# Shaping a nanobody against nucleoside 2-deoxyribosyltransferase

The surface this nanobody covers is a stretch of helices and adjoining loops on nucleoside 2-deoxyribosyltransferase from Actinomycetes. All structures and effects described here come from computation, and none from experiment.

Target: MVTLTICGSARHRAAIHQTGRLLGDAGFVVLTPPLHRIDELTAGQPAEAKELAWKGATFAHLNRIVKADVVFIVNPDGYLGSSTTLELGYAVALGKLVGAMMPDANELARGVLFDLVLHCKEVDLAVAELTNRLSPMAGKWPRT

Starting nanobody: EVQLVESGGGLVQAGGSLRLSCVASGIDWSTFNGAWYRQPPGNERDWVATIGDSLIVSADSVKGRFTVSRDNAKNTLYLQMNSLEPEDTATYYCWDFVEDIWGQGTLVTVSS

Folding the sequences together gives this model.
């Protein structure tokens, strides 16, 4: 059973949710980031309380990356953002296989870290392509 | 699976005290970051307090009356409520920032 952790900018929230659903339907264990909920739940709180909440939420997603066989970046326009860049670095440090929908649009230093680039801007096509590459090549993955 | 279970609620007279507990299970971690929220009848959920590794932050409305603590050996978060007022009547919830998990809540009713 292959575990995928999805990373991506909150600007791609809908694509992230759709990717998670479609990969789950394809038989993967999918871990998705919590998008925007922390800002809502901490609205009006003192800065210190917001920082504690964000620390908890940030470490929760970093732990999802620890659990992953594959980290998949949902970047249909090539954009990552600062949080996703941090998560990419963490995945690389842990030796995770990193896939992305598209090349990085803005920074070659990030783009060279992707092990697999699908070149698919549409979620359903990207999921189909990722599923195809993972299923017949199960022996190429770092574990199981 | 991750679960949070609140307990310790009940009916108490104004000026009294209660201690709420939130037991976490299903998480393999040594530090519990969490928060207490409350939802008064017919109102929105209000933040009460947040606890991290070495820092506790409380809402002004409960500062000096409510104290948050934890027992890492029991994986339990506590809310000690003193000098209770009828306005403290609410369902109290804990929240685990690590897995973004809510408990079921425990009702506190403060009679005048």
């Amino acid at each position: 059973m292959v575990t995928l952790t999805i990373c991506g900018s909150a600007r791609h929230r809908a694509a992230i949710h759709q990717t998670g659903r479609l990969l789950g339907d394809a038989g993967f264990v999918v871990l998705t980031p919590p998008l925007h909920r922390i800002d809502e739940l901490t609205a009006g709180q003192p800065a210190e309380a917001k920082e504690l909440a964000w620390k908890g939420a940030t470490f929760a997603h970093l732990n999802r990356i620890v659990k992953a066989d594959v980290v998949f970046i949902v970047n249909p326009d090539g954009y990552l953002g600062s949080s996703t860049t941090l998560e990419l670095g963490y995945a690389v440090a842990l030796g995770k296989l990193v896939g992305a929908m598209m090349p990085d649009a803005n920074e070659l230093a990030r783009g060279v870290l992707f092990d697999l680039v699908l070149h698919c801007k549409e979620v359903d096509l990207a999921v189909a392509e990722l599923t195809n590459r993972l299923s017949p090549m199960a022996g190429k993955w770092p574990r199981t | 699976e991750v679960q949070l279970v609140e307990s310790g609620g009940g009916l108490v007279q104004a000026g009294g005290s209660l201690r709420l507990s939130c037991v976490a299970s299903g998480i393999d971690w040594s530090t519990f970051n969490g928060a207490w929220y409350r939802q008064p009848p017919g109102n929105e959920r209000d933040w009460v307090a947040t606890i991290g590794d070495s820092l506790i932050v409380s809402a002004d409305s409960v500062k000096g009356r409510f104290t948050v603590s934890r027992d890492n050996a029991k994986n339990t978060l506590y809310l000690q409520m003193n000098s209770l007022e009828p306005e403290d009547t609410a369902t109290y919830y804990c929240w685990d920032f690590v897995e973004d998990i809510w408990g079921q809540g425990t009702l506190v009713t403060v009679s005048s």

Residues are numbered sequentially along each chain, without antibody numbering. At the start, the binder's framework Y37 hydrogen-bonds to the target's Q45 and L41 backbone, while its W47 rests on Q45, P46 and A49. Its CDR2 covers the target's P46, E48, A49 and L52, and its CDR3 reaches R37, I38, L41, A53 and A60.

Every replacement is in the binder. Each variant is built on and compared with the baseline, the best design so far.

## G to K at position 52, D to V at position 100

Is this pair tolerated without loss of predicted affinity? No, much of it is lost. In the baseline, the binder's G52 in CDR2 grazes the target's L52, and its D100 in CDR3 forms a salt bridge with the target's R37. The variant has no reliable pose, so its contacts are unknown. Lysine may crowd a tight spot, and valine cannot pair with a charge. The starting design remains the baseline.

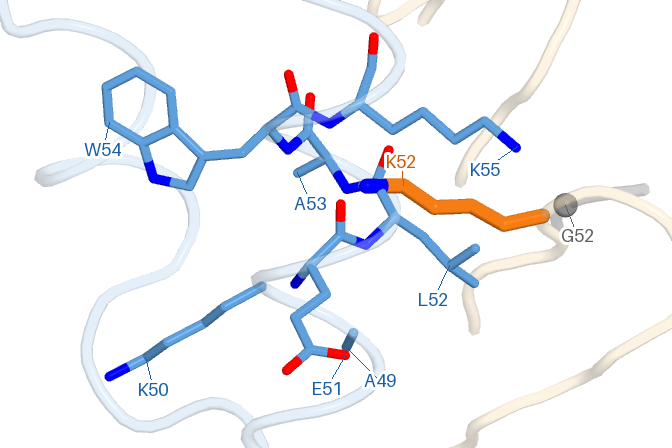
G to K at position 52, laid onto the earlier pose near target L52 and K55, with the old side chain gray, the new one orange and target residues blue. In every panel, a dashed line is a polar contact in that particular model; the text counts only contacts that most of the models share.

## T to F at position 31, L to G at position 55

Should this be considered a gain-of-binding variant? Yes, it is predicted to gain binding. Position 31 in CDR1 makes no lasting target contact with either side chain. In CDR2, the binder's L55 lies against the target's E48 and L52, whereas glycine only brushes L52. Contacts do not explain the gain, though glycine may let the loop bend more comfortably. Both replacements enter the baseline.

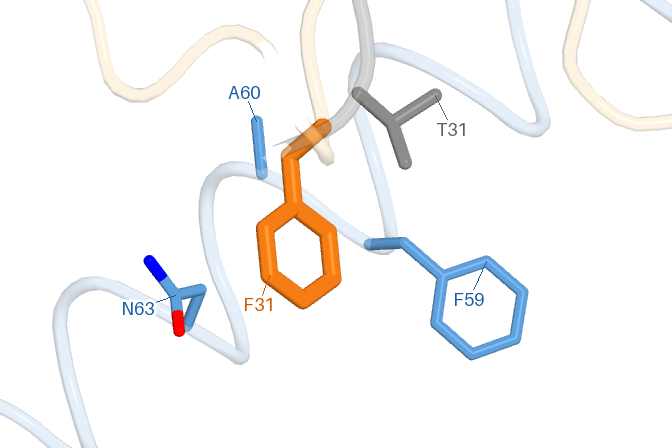
T to F at position 31, with the old binder laid onto the new pose, near target F59, A60 and N63.

## G to A at position 55, I to L at position 56

What are these CDR2 replacements likely to do to binding? The prediction is that they diminish it. Alanine adds a methyl group against the target's L52, while position 56 loses its faint touch on that same residue. The added packing may not repay the loss of glycine's backbone freedom, or the isoleucine may matter. Neither is kept.

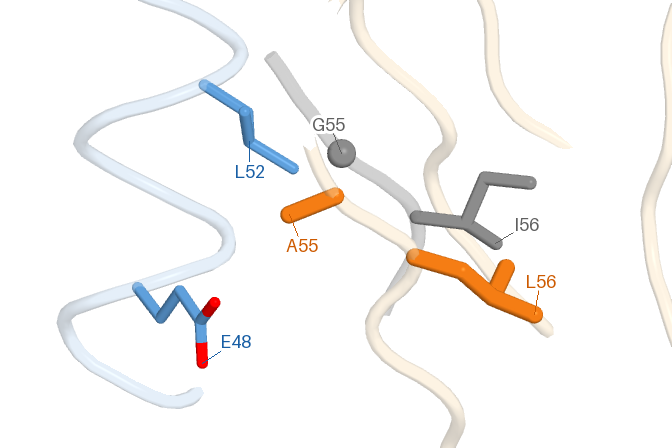
G to A at position 55 and I to L at position 56, with target E48 and L52.

## S to R at position 54, E to F at position 99

Does this pair leave the computed affinity intact? No, it drops. The binder's S54 in CDR2 skims the target's L52 and K55, and arginine puts a positive charge near that lysine. In CDR3, phenylalanine gives up E99's salt bridge with the target's R64 and finds no stable contact. The binder's N33 gains a hydrogen bond to the target's L52 backbone and its D53 a salt bridge with K55, but these apparently cannot offset the poorer charge matching. The baseline stands.

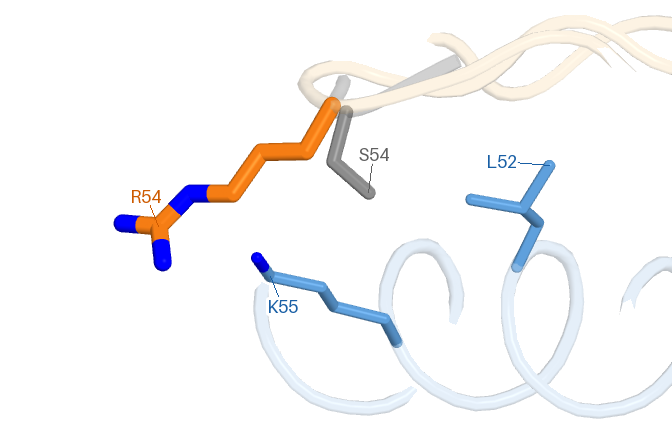
S to R at position 54, with target L52 and K55.

## N to A at position 33, V to T at position 98

Is binding to the target preserved in this variant? It is predicted to be preserved and improved. In CDR1, N33 just reaches the target's G56, while alanine lightly meets L52, A53 and G56. In CDR3, threonine retains valine's packing on the target's A60 and adds a hydrogen bond to R64 through its own backbone. A smaller residue at 33 may seat the binder closer to the helix, but either replacement could be responsible. Both are carried forward.

In this baseline, the binder's D100 lies on the target's P34 and H36 instead of pairing with R37.

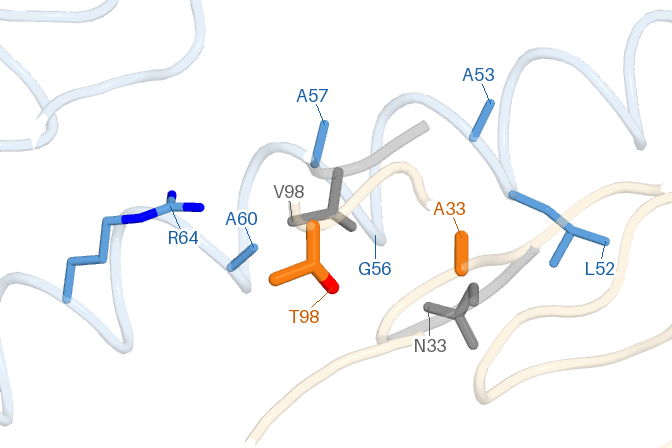
N to A at position 33 and V to T at position 98, with target L52, A53, G56, A60 and R64.

## W to I at position 29, F to V at position 97

Are these replacements tolerated without loss of modelled affinity? No, affinity is lost. Position 29 in CDR1 has no persistent target contact before or after. The binder's F97 in CDR3 packs against the target's I38, L41 and A53, and its backbone hydrogen-bonds to H36. Valine touches I38, G56 and A57 and lacks that bond, which may be part of the cost. Both are discarded.

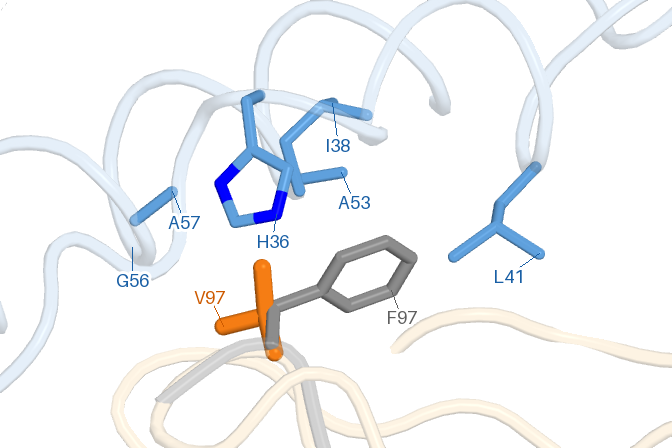
F to V at position 97, with target H36, I38, L41, A53, G56 and A57.

## T to A at position 98, D to Y at position 100

Should this pair be considered a gain of binding? No, its predicted effect is neutral. Alanine keeps the backbone hydrogen bond to the target's R64 but leaves A60. Tyrosine extends position 100's contacts from the target's P34 and H36 to R37, I38 and L41, hydrogen-bonding to the backbone of R37 and I38. A gain and a loss may cancel here. The baseline is unchanged.

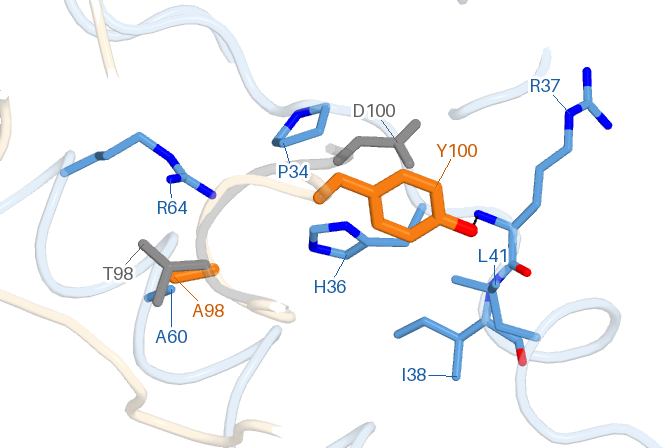
T to A at position 98 and D to Y at position 100, with target P34, H36, R37, I38, L41, A60 and R64.

## W to Y at position 95, F to T at position 97

What is this CDR3 pair likely to do to binding? Probably nothing much, by the prediction. The binder's W95 touches the target's H36 and L41, and tyrosine keeps only L41. Threonine at 97 retains A53 and the backbone bond to H36 but releases I38 and L41. The binder's framework W102 also leaves L41. It is unclear why so much lost packing costs so little, but a ring at 97 seems dispensable in this combination. Neither replacement is adopted.

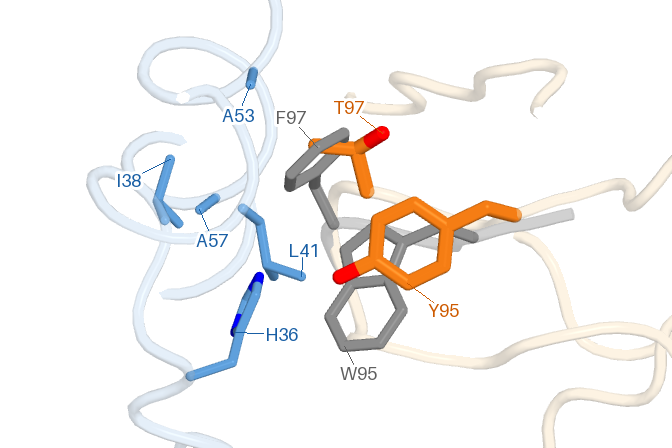
W to Y at position 95 and F to T at position 97, with target H36, I38, L41 and A53.

## F to L at position 97, D to P at position 100

Do these replacements leave predicted affinity intact? No, it falls. Leucine keeps the target's A53 and the backbone bond to H36 while losing I38 and L41. Proline holds H36 but loses P34, and the binder's V57 comes off the target's P46. Because threonine at 97 makes the same contacts as leucine in a neutral variant, suspicion falls on proline constraining CDR3. The baseline stays.

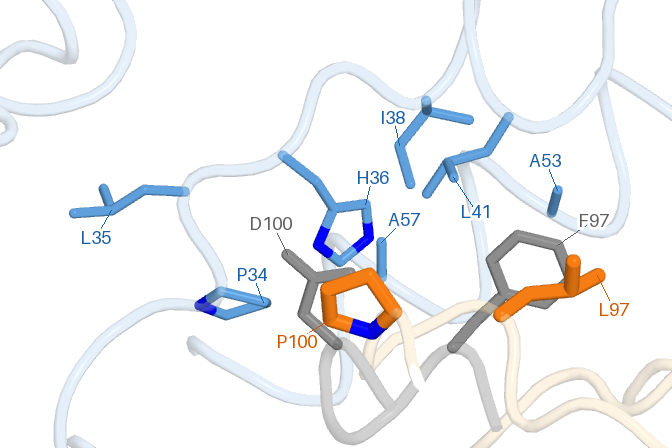
F to L at position 97 and D to P at position 100, with target P34, H36, I38, L41 and A53.

## W to I at position 29, F to I at position 32

Is binding preserved with this CDR1 pair? No, it is expected to be reduced. Position 29 again makes no steady contact. Isoleucine at 32 settles on the target's G56 and A60, where phenylalanine only grazes G56. The contacts offer no reason for the decline, though the two aromatic residues might support the loop's shape. Neither replacement is retained.

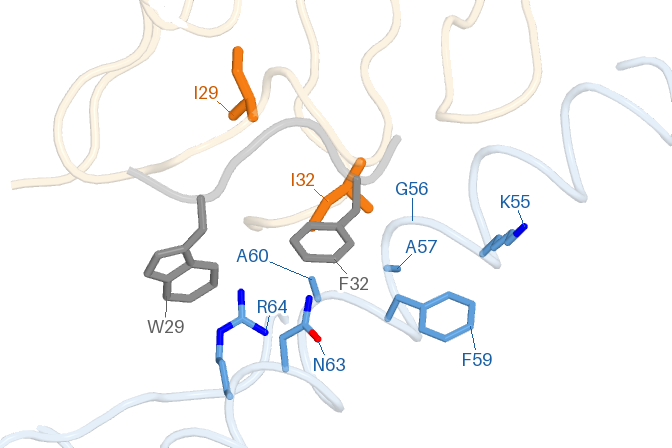
W to I at position 29 and F to I at position 32, with target G56, A57, F59 and A60.

## W to Y at position 29, D to E at position 100

Is this pair tolerated without loss of computed affinity? No, affinity declines. Tyrosine, like tryptophan, has no lasting hold on the target. Glutamate keeps the target's P34 and H36 and adds a hydrogen bond to the H36 backbone. Since this is another weaker variant lacking W29, that tryptophan may have an indirect structural role, although it is never replaced alone. The baseline holds.

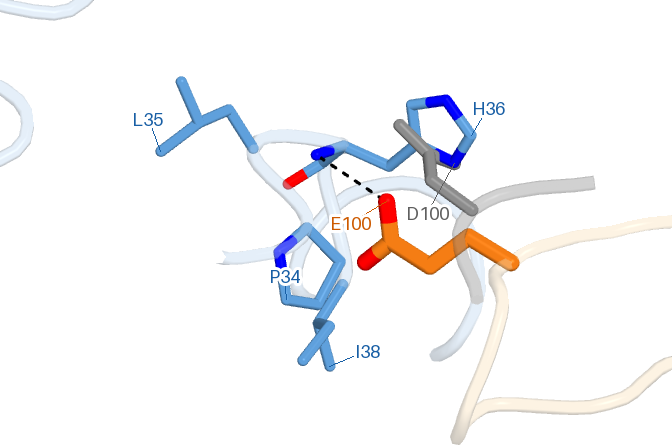
D to E at position 100, with target P34, L35, H36 and I38.

## G to S at position 52, W to L at position 95

Should this variant be counted as gaining binding? No, it loses binding in the model. Serine brushes the target's L52 just as glycine does. Leucine at 95 keeps the target's L41 but loses H36, and the binder's V57 leaves P46. Tyrosine at 95 also loses H36, in a neutral variant, so the cause may instead be the missing aromatic ring or the added side chain at 52. Both replacements are dropped.

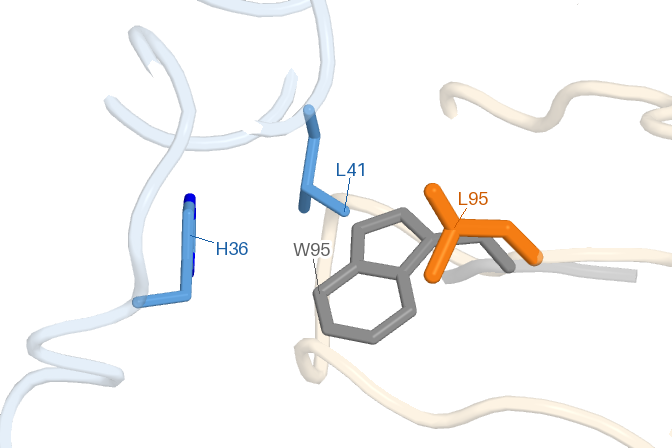
W to L at position 95, with target H36 and L41.

## A to P at position 33, F to W at position 97

What are these two likely to do to binding? They are predicted to diminish it greatly. Proline presses on the target's L52 and G56, which alanine only skims. Tryptophan covers the target's L41, T42, A53, G56 and A57 but loses I38 and the backbone bond to H36. The salt bridge from the binder's E99 to R64 also disappears. Extra bulk against the helix plausibly displaces CDR3 from its polar partners. The baseline is retained.

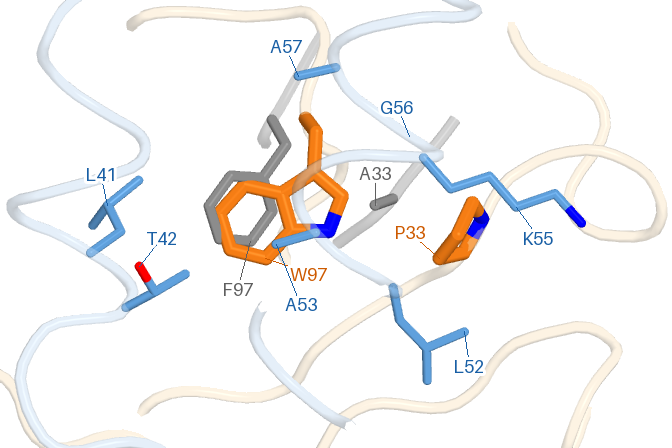
A to P at position 33 and F to W at position 97, with target L41, T42, L52, A53, G56 and A57.

## G to N at position 55, D to I at position 96

Does this pair leave modelled affinity intact? No, it drops. Asparagine lies against the target's L52 more fully than glycine does. In CDR3, isoleucine loses D96's slight touch on the target's H36. Once more, filling position 55 accompanies a weaker prediction, though removing the aspartate may contribute. Neither is carried forward.

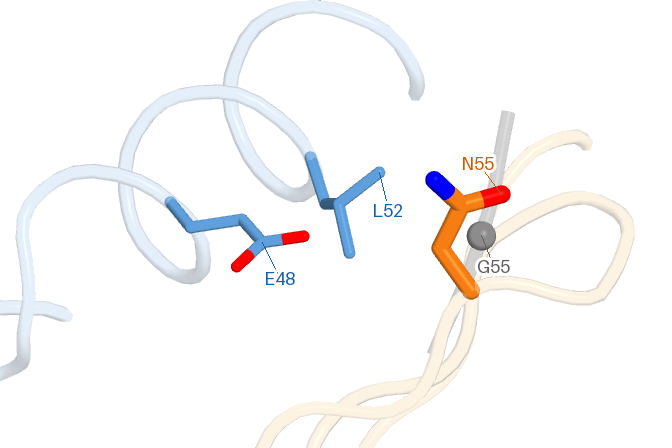
G to N at position 55, with target E48 and L52.

## G to A at position 55, D to T at position 100

Is binding preserved in this variant? No, the prediction is that it is reduced. Alanine again meets the target's L52, while threonine loses D100's contacts with the target's P34 and H36. Both a less flexible CDR2 and a looser CDR3 could contribute. The baseline does not change.

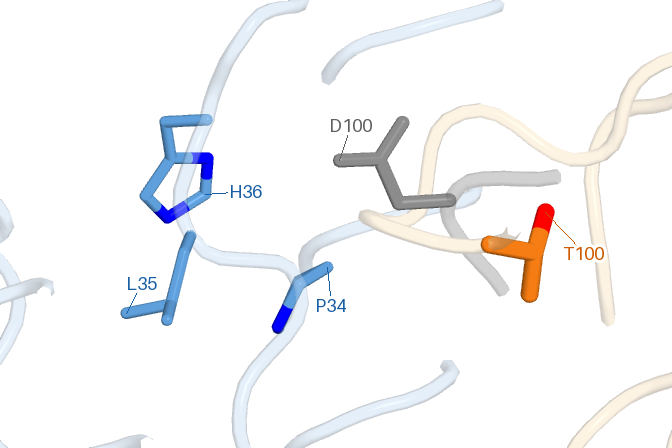
D to T at position 100, with target P34, L35 and H36.

## The best design

The best design carries T to F at position 31, N to A at position 33, L to G at position 55 and V to T at position 98. It is predicted to bind far better than the starting nanobody, with moderate confidence in the modelled interface.

Its sequence is: EVQLVESGGGLVQAGGSLRLSCVASGIDWSFFAGAWYRQPPGNERDWVATIGDSGIVSADSVKGRFTVSRDNAKNTLYLQMNSLEPEDTATYYCWDFTEDIWGQGTLVTVSS

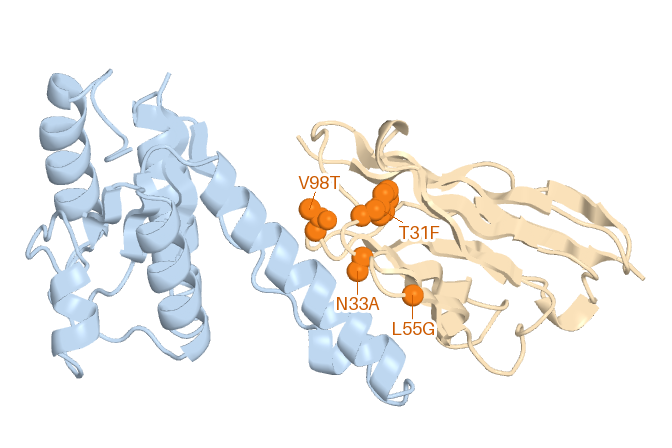
The whole final complex, with the target pale blue, the binder pale orange and side chains that differ from the start as orange spheres.

## What this target wants from a binder

The predictions favor a largely hydrophobic interface edged with polar contacts. The binder's Y37 supplies hydrogen bonds to the target's L41 and Q45. Its W47, T50 and V57 cover the surface from Q45 to L52, and its W95, F97 and W102 gather around L41. Of these, only positions 95 and 97 are varied, and replacements always come in pairs, so individual preferences are inferences.

In CDR3, the predictions favor an aromatic residue at 95, and phenylalanine at 97 with its backbone bonded to the target's H36. Threonine is tolerated at 97 alongside tyrosine at 95. Threonine at 98 and an acidic residue at 99 suit the target's A60 and R64. Position 100 fares best with aspartate, or with tyrosine alongside alanine at 98.

Elsewhere in the binder, they favor glycine at 52 and 55, alanine at 33 and tryptophan at 29. They disfavor positive charge near the target's K55, proline at 33 or 100, and tryptophan at 97. On this surface, more contact does not reliably mean better predicted binding.